# Replacements at an antibody interface with a carboxypeptidase regulatory-like domain

A binder for this site must cover exposed aromatic side chains while accommodating the charges scattered among them, across both rigid strands and a glycine-containing loop. The target is a carboxypeptidase regulatory-like domain-containing protein from a Planctomycetaceae bacterium, possibly a single domain of it, and the binder is an antibody Fv. All structures and binding effects described here are computed predictions, not measurements.

Target sequence: MLTLLHFLFVFGCGIRVGEVSGTVTIHGEPAPEGLRVMFQSKDSDAETIFANTGVGGRYQLIHRSGKKGIEPGTYLVSIDFWGEGAFLPPELAKVEIPKKYRDGNSSLTCTVPSGGTVFDIAIE

Starting design: VH: EVQLQQPGPVLVKPGASVRMSCKASGYISKITYDNWVKQSHGKSLEWIGIIDFRSGYTKYNQKFKGKATLTVDTSSSTAYMELNSLTSEDSAVYYCTRKVPQEGYPSGKYYWGQGTSVTVSS VL: DVVLTQTPLSLPVNIGDQASISCKSTKSLRRSKRFYYLDWYLQKPGQSPQLLIYLASIRASGVPDRFSGSGSGTDFTLKISRVEAEDLGVYYCFQTAGPYTFGSGTKLEIK

Co-folded model of the target and the binder:
Amino acid sequence: MLTLLHFLFVFGCGIRVGEVSGTVTIHGEPAPEGLRVMFQSKDSDAETIFANTGVGGRYQLIHRSGKKGIEPGTYLVSIDFWGEGAFLPPELAKVEIPKKYRDGNSSLTCTVPSGGTVFDIAIE
Amino acid sequence: EVQLQQPGPVLVKPGASVRMSCKASGYISKITYDNWVKQSHGKSLEWIGIIDFRSGYTKYNQKFKGKATLTVDTSSSTAYMELNSLTSEDSAVYYCTRKVPQEGYPSGKYYWGQGTSVTVSS
Amino acid sequence: DVVLTQTPLSLPVNIGDQASISCKSTKSLRRSKRFYYLDWYLQKPGQSPQLLIYLASIRASGVPDRFSGSGSGTDFTLKISRVEAEDLGVYYCFQTAGPYTFGSGTKLEIK
């Protein structure tokens, strides 16, 4: 008599993430460092993930757990500046990002599969 | 872990100037901003100004223009604030704080120094 | 300059109570349709301030989900669903829409 299996406790202790990376370009040129790429889940009001562009306009999403990527799903994507509030140094102030790419106005979407994806963002 | 190191208490005479440092104890992204905040004993917080580490570009609270000067030394990850023409009203704790892009921290990581106590006494 | 008015200035509570702190701005803090340039800080006795909420509604990393921020335009609220002893201290709202300013502070203390 061994009934020690009265419950199977399966934590999703490995948060399932798909790796997401990409390159931001502005008129075909790599975006400067210091842009913020925002992914807002369309299926969860609480899921918002940010990444910053680095050298060559490259970005990579990091889940709040520290894992590389984000949970699979569909995300609304927008671009803004990495800064402190409305403070914007002159070098970043020269960068024009049309409203259609900005938070609240963006129609960019990215569907993230469990295997991850590359999502390039071309600002025209 | 990165920490912001500020000097210990400083006692100065009225009319003097003081320059205090805020040094990061580790890697800091070159895209970071340092803010300075005043807190008089038992009082609320007052923002003094912000400086961009890359360009040295600053903005100040109007109350502190002419009183405070912010500078940076990017090679040492150090920000500085100089207060001039000190009076007893300048006696306070002065904090530096830095918001840094960091993996695993989607909003960036926020660091606060422990504060420098400045006492202006005749 | 943007003035932030916090109410109440002092908020006595029992452990386990819900707490609500208001911050009202003289100017709109809107960043976008969903986000506002309004942060919340807690300064515990003898400590530097620590960030709780940014963009009005987003909890900073490591902040318990009993803290929530809401509001829009000029009116913002921080709520603590069940106050714990570690939540005691002074709460500040902080705006970054213009030259930055802190609210006057709200002291959360035991009745």

Binder residues are marked HC (heavy chain) or LC (light chain), and unmarked residues belong to the target. Numbering is sequential along each chain. Initially, the HC lies against the loop running from W82 towards P90, while the LC reaches F50 on a strand and the region around D103. Each trial modifies the running best and is compared with it.

## LC I58F

As a result of LC I58F, predicted affinity is gained, and the variant becomes the running best. Both the old and the new side chain in CDR-L2 rest against F50, but an aromatic ring plausibly offers it a broader surface. Backbone hydrogen bonds also appear from HC Y105 to N52 and from LC K33 to D103, although HC I31 loses contact with G34 and W82.

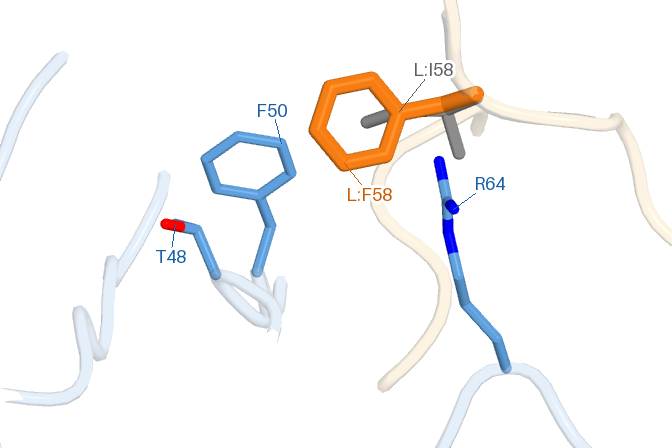
LC I58F near T48, F50 and R64, with the old binder laid onto the new pose, the old side chain in gray, the new in orange and target residues in blue. Throughout, dashed lines are the polar contacts of just the one model drawn; a bond that most other predictions lack is treated as absent in the text.

## HC P101G and LC Y100L

Owing to HC P101G and LC Y100L, the modelled complex weakens greatly, and the pair is discarded. HC P101 in CDR-H3 had touched G34, N52 and W82, while LC Y100 in CDR-L3 lay against E84 and hydrogen-bonded to its backbone. The variant cannot be placed reliably on the target, so its contacts are unknown. Added loop flexibility and the loss of a ring beside E84 are both possible causes.

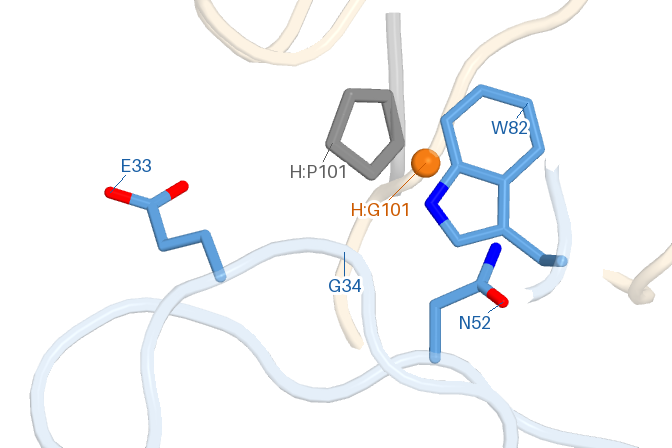
HC P101G with target residues E33, G34, N52 and W82.

## HC P101L and LC Y100F

With HC P101L and LC Y100F introduced, predicted affinity rises, and both are carried forward. HC L101 retains only the contact with N52. LC F100 gives up the hydrogen bond to E84 but still lies against that residue and now reaches F87. The hydroxyl therefore seems dispensable when a ring remains, though neither replacement can be credited alone.

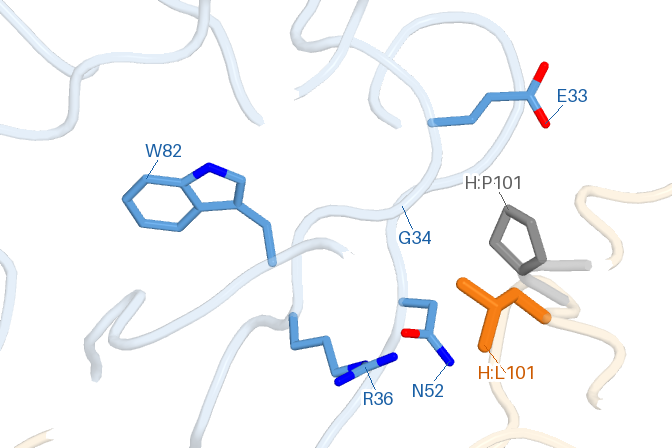
HC P101L with target residues E33, G34, R36, N52 and W82.

## HC Y33I and HC D52I

As a result of HC Y33I and HC D52I, predicted affinity is neither gained nor lost, and the running best stands. In CDR-H1, HC I33 keeps G83, E84 and P89 but trades F87 for W82. In CDR-H2, HC I52 holds F87 and releases P89, which HC I31 now meets. Coverage of the loop appears redistributed rather than improved.

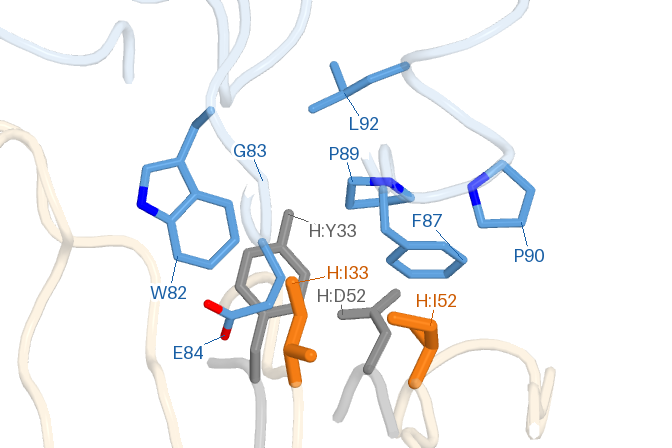
HC Y33I and HC D52I with W82, G83, E84, F87, P89, P90 and L92.

## HC G108R and LC Y37D

Owing to HC G108R and LC Y37D, the modelled complex changes little in strength, and neither is kept. HC G108 in CDR-H3 had no stable partner, whereas arginine forms a salt bridge with E84 and hydrogen bonds to the W82 and G83 backbone. In CDR-L1, however, LC D37 only grazes G85, which tyrosine had covered, and HC P106 leaves F50. Polar gains may offset packing losses.

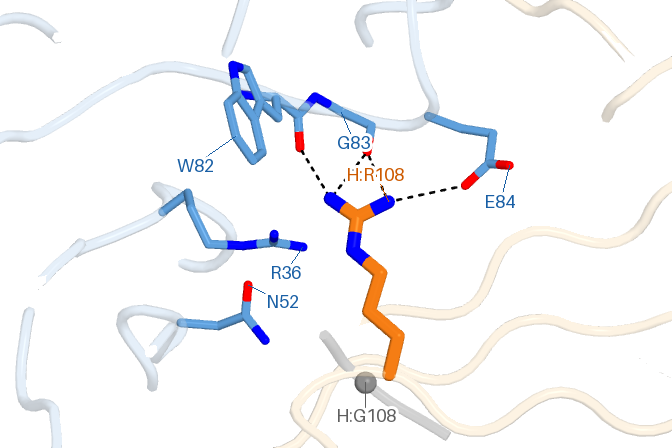
HC G108R with R36, N52, W82, G83 and E84.

## HC Q102E and HC S107D

With HC Q102E and HC S107D introduced, predicted affinity rises, giving a new running best. Neither CDR-H3 position had a persistent contact, and HC E102 still has none. HC D107 forms a salt bridge with R36 and a backbone hydrogen bond to W82. HC K99 no longer crowds the like-charged R36, and HC N35 hydrogen-bonds to E84. A more acidic loop may suit this arginine, but the replacements are not tested separately.

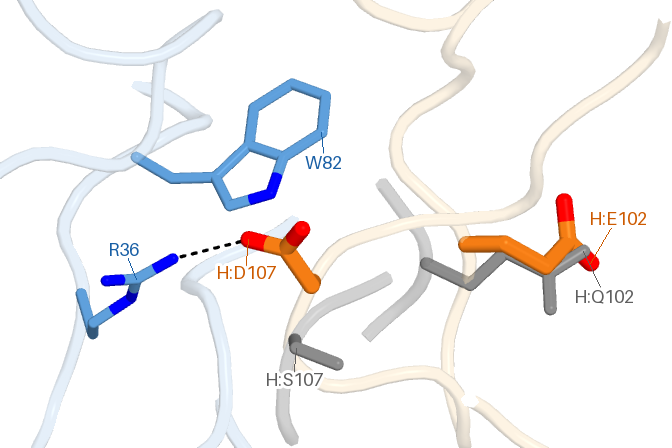
HC S107D and HC Q102E with R36 and W82.

## HC Y57W and LC Y37S

As a result of HC Y57W and LC Y37S, predicted affinity is lost, and the pair is dropped. Tryptophan in CDR-H2 adds L88 and P89 to the existing contacts with F87 and P90, yet HC Y33 and HC I50 lose F87. Serine no longer covers G85 and A86 as LC Y37 did. Either the larger ring disturbing its neighbours or the exposed loop could explain the decline.

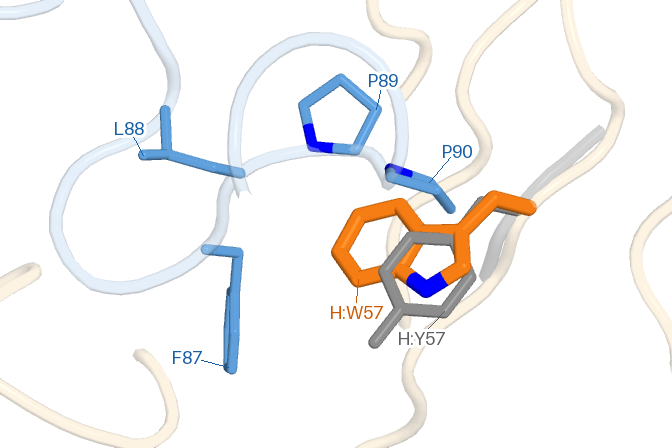
HC Y57W with F87, L88, P89 and P90.

## HC Y33F and HC G108D

Owing to HC Y33F and HC G108D, the modelled complex stays about as strong as before, and the running best is unchanged. HC F33 preserves the tyrosine's loop contacts and adds L88. HC D108 forms a salt bridge with R36 and hydrogen bonds with N52 and W82, which glycine scarcely reached. Possibly cancelling these gains, HC K99 loses its salt bridge with E84 and again approaches R36.

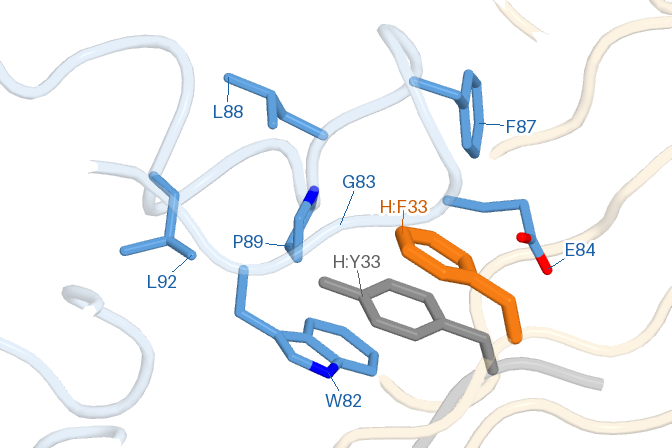
HC Y33F with W82, G83, E84, F87, L88, P89 and L92.

## HC K30T

With HC K30T introduced, predicted affinity holds steady, and the replacement is not retained. Although this CDR-H1 lysine paired with E33 in the starting design, it has no lasting contact in the running best, and neither does threonine. The position appears peripheral.

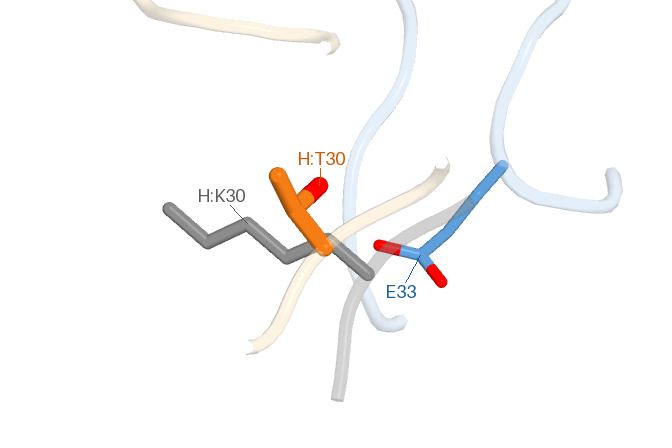
HC K30T with target residue E33.

## LC F35L

As a result of LC F35L, predicted affinity is gained, and this variant becomes the running best. Phenylalanine in CDR-L1 had contacted M38 and D103, whereas leucine turns to F50. LC K33 and LC R34 gain backbone hydrogen bonds to D103. The smaller hydrophobic side chain may let this loop settle against the aspartate while adding cover for F50.

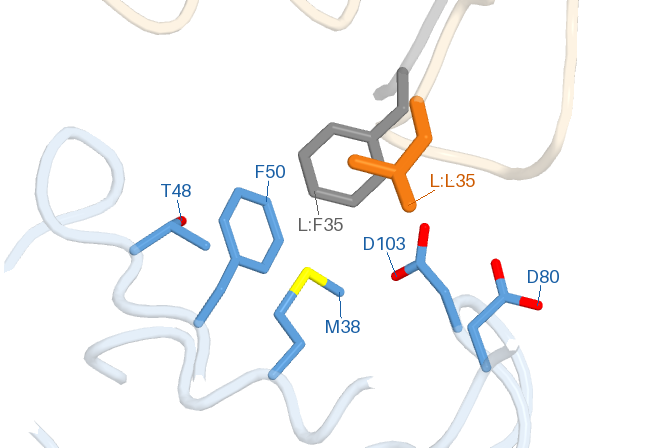
LC F35L with M38, T48, F50, D80 and D103.

## LC L35N and LC F58I

Owing to LC L35N and LC F58I, the modelled complex weakens sharply, and both are rejected. LC N35 exchanges packing on F50 for a hydrogen bond to D103. LC I58 still touches F50 but misses T48, which phenylalanine has come to reach. The HC also loses its salt bridges to E33 and E84, suggesting that reduced cover around F50 unsettles the wider interface.

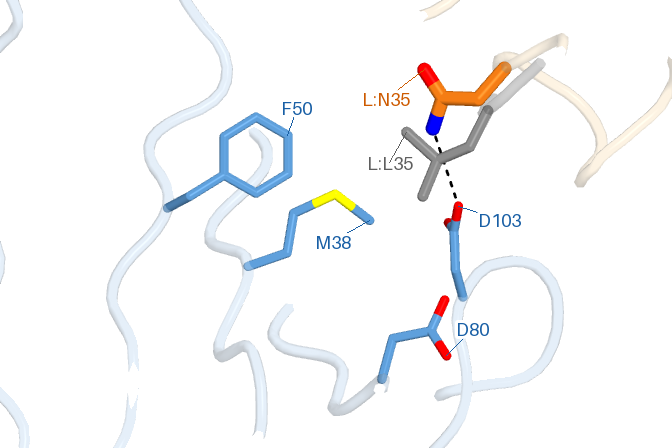
LC L35N with M38, F50, D80 and D103.

## HC Y33F and HC Y57E

With HC Y33F and HC Y57E introduced, predicted affinity is essentially unchanged, and neither is adopted. HC F33 reproduces the tyrosine's packing, while HC E57 only brushes F87 and P90, where a ring had rested. A new salt bridge from LC R59 to E47 may compensate, although HC R54 loses its own with E33.

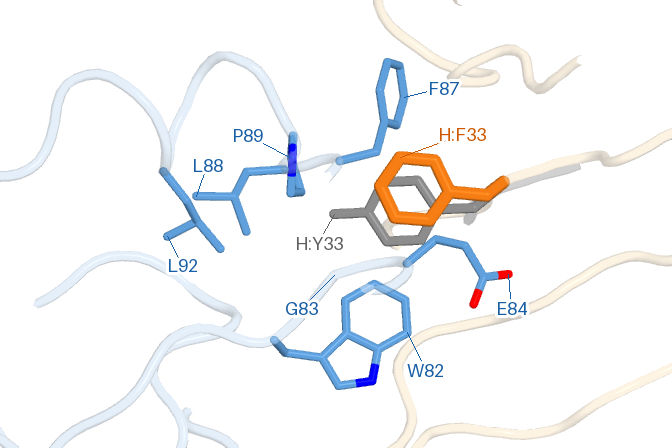
HC Y33F with W82, G83, E84, F87, L88, P89 and L92.

## HC L101F and LC T96F

As a result of HC L101F and LC T96F, predicted affinity is lost, and the running best stands. HC F101 extends beyond N52 and W82 to E33, G34 and T53. LC F96 in CDR-L3 keeps the backbone hydrogen bond with A86 and adds packing on E84 and G85. However, HC N35 loses its hydrogen bond to E84, and HC E103 nears the like-charged E33. The added bulk may compromise polar pairing despite the broader contact.

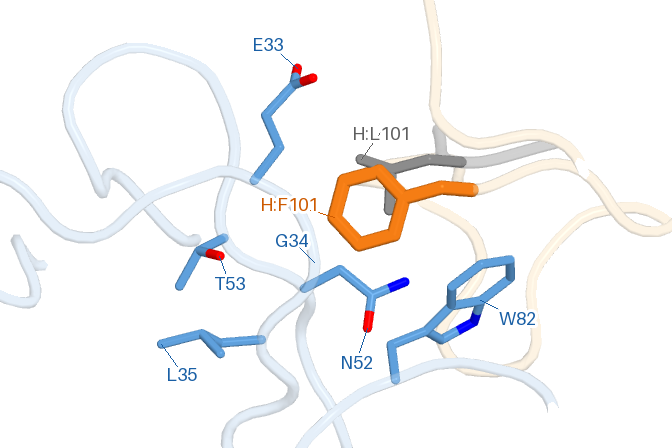
HC L101F with target residues E33, G34, L35, N52, T53 and W82.

## LC F58L

Owing to LC F58L, the modelled complex weakens greatly, and phenylalanine is retained. Leucine keeps F50 but loses T48. As in the trial containing LC F58I, HC N35 and HC K99 lose their polar bonds to E84, and HC R54 parts from E33. This isolated replacement supports the inference that the ring helps position the whole Fv.

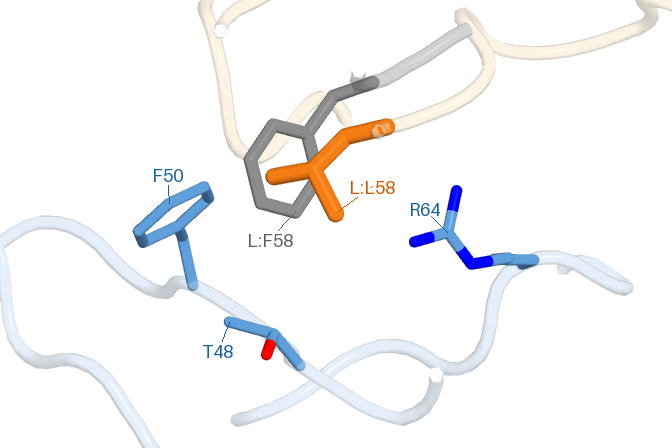
LC F58L with T48, F50 and R64.

## What the target asks of a binder

The overall best design carries LC I58F, LC F35L, LC Y100F, HC P101L, HC Q102E and HC S107D. Its interface is confidently modelled, and it is predicted to bind far better than the start.

Final design: VH: EVQLQQPGPVLVKPGASVRMSCKASGYISKITYDNWVKQSHGKSLEWIGIIDFRSGYTKYNQKFKGKATLTVDTSSSTAYMELNSLTSEDSAVYYCTRKVLEEGYPDGKYYWGQGTSVTVSS VL: DVVLTQTPLSLPVNIGDQASISCKSTKSLRRSKRLYYLDWYLQKPGQSPQLLIYLASFRASGVPDRFSGSGSGTDFTLKISRVEAEDLGVYYCFQTAGPFTFGSGTKLEIK

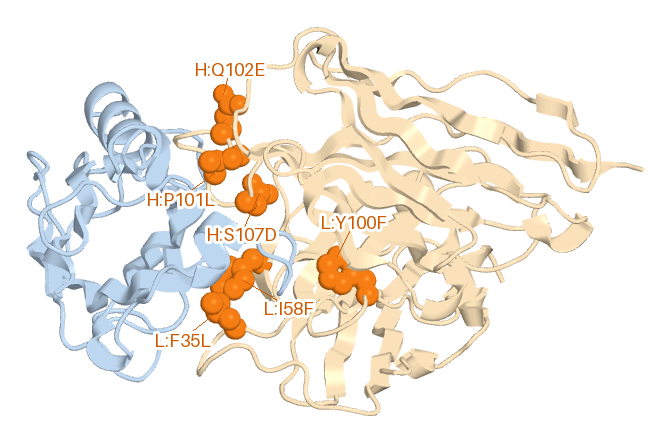
The whole final complex, with the target in pale blue, the binder in pale orange and side chains differing from the start as orange spheres.

The predictions most clearly favor hydrophobic cover for F50: an aromatic ring at LC 58 that also reaches T48, and leucine at LC 35, which leaves the neighbouring backbone able to bond with D103. Along the W82–P90 loop, the best design uses rings at HC 33, HC 57, LC 37 and LC 100, although some paired replacements of the first three are tolerated. E84 is met by HC N35 and HC K99, whose bonds to it are often lost in weaker models.

On evidence from paired replacements only, the predictions also favor leucine at HC 101 and acidic residues at HC 102 and HC 107, though the salt bridge from HC D107 to R36 does not persist in the final model. They argue against aliphatic residues at LC 58, and more tentatively against glycine or phenylalanine at HC 101 and extra bulk at HC 57 or LC 96. Additional contacts seem to offer little when they displace those already holding the complex together.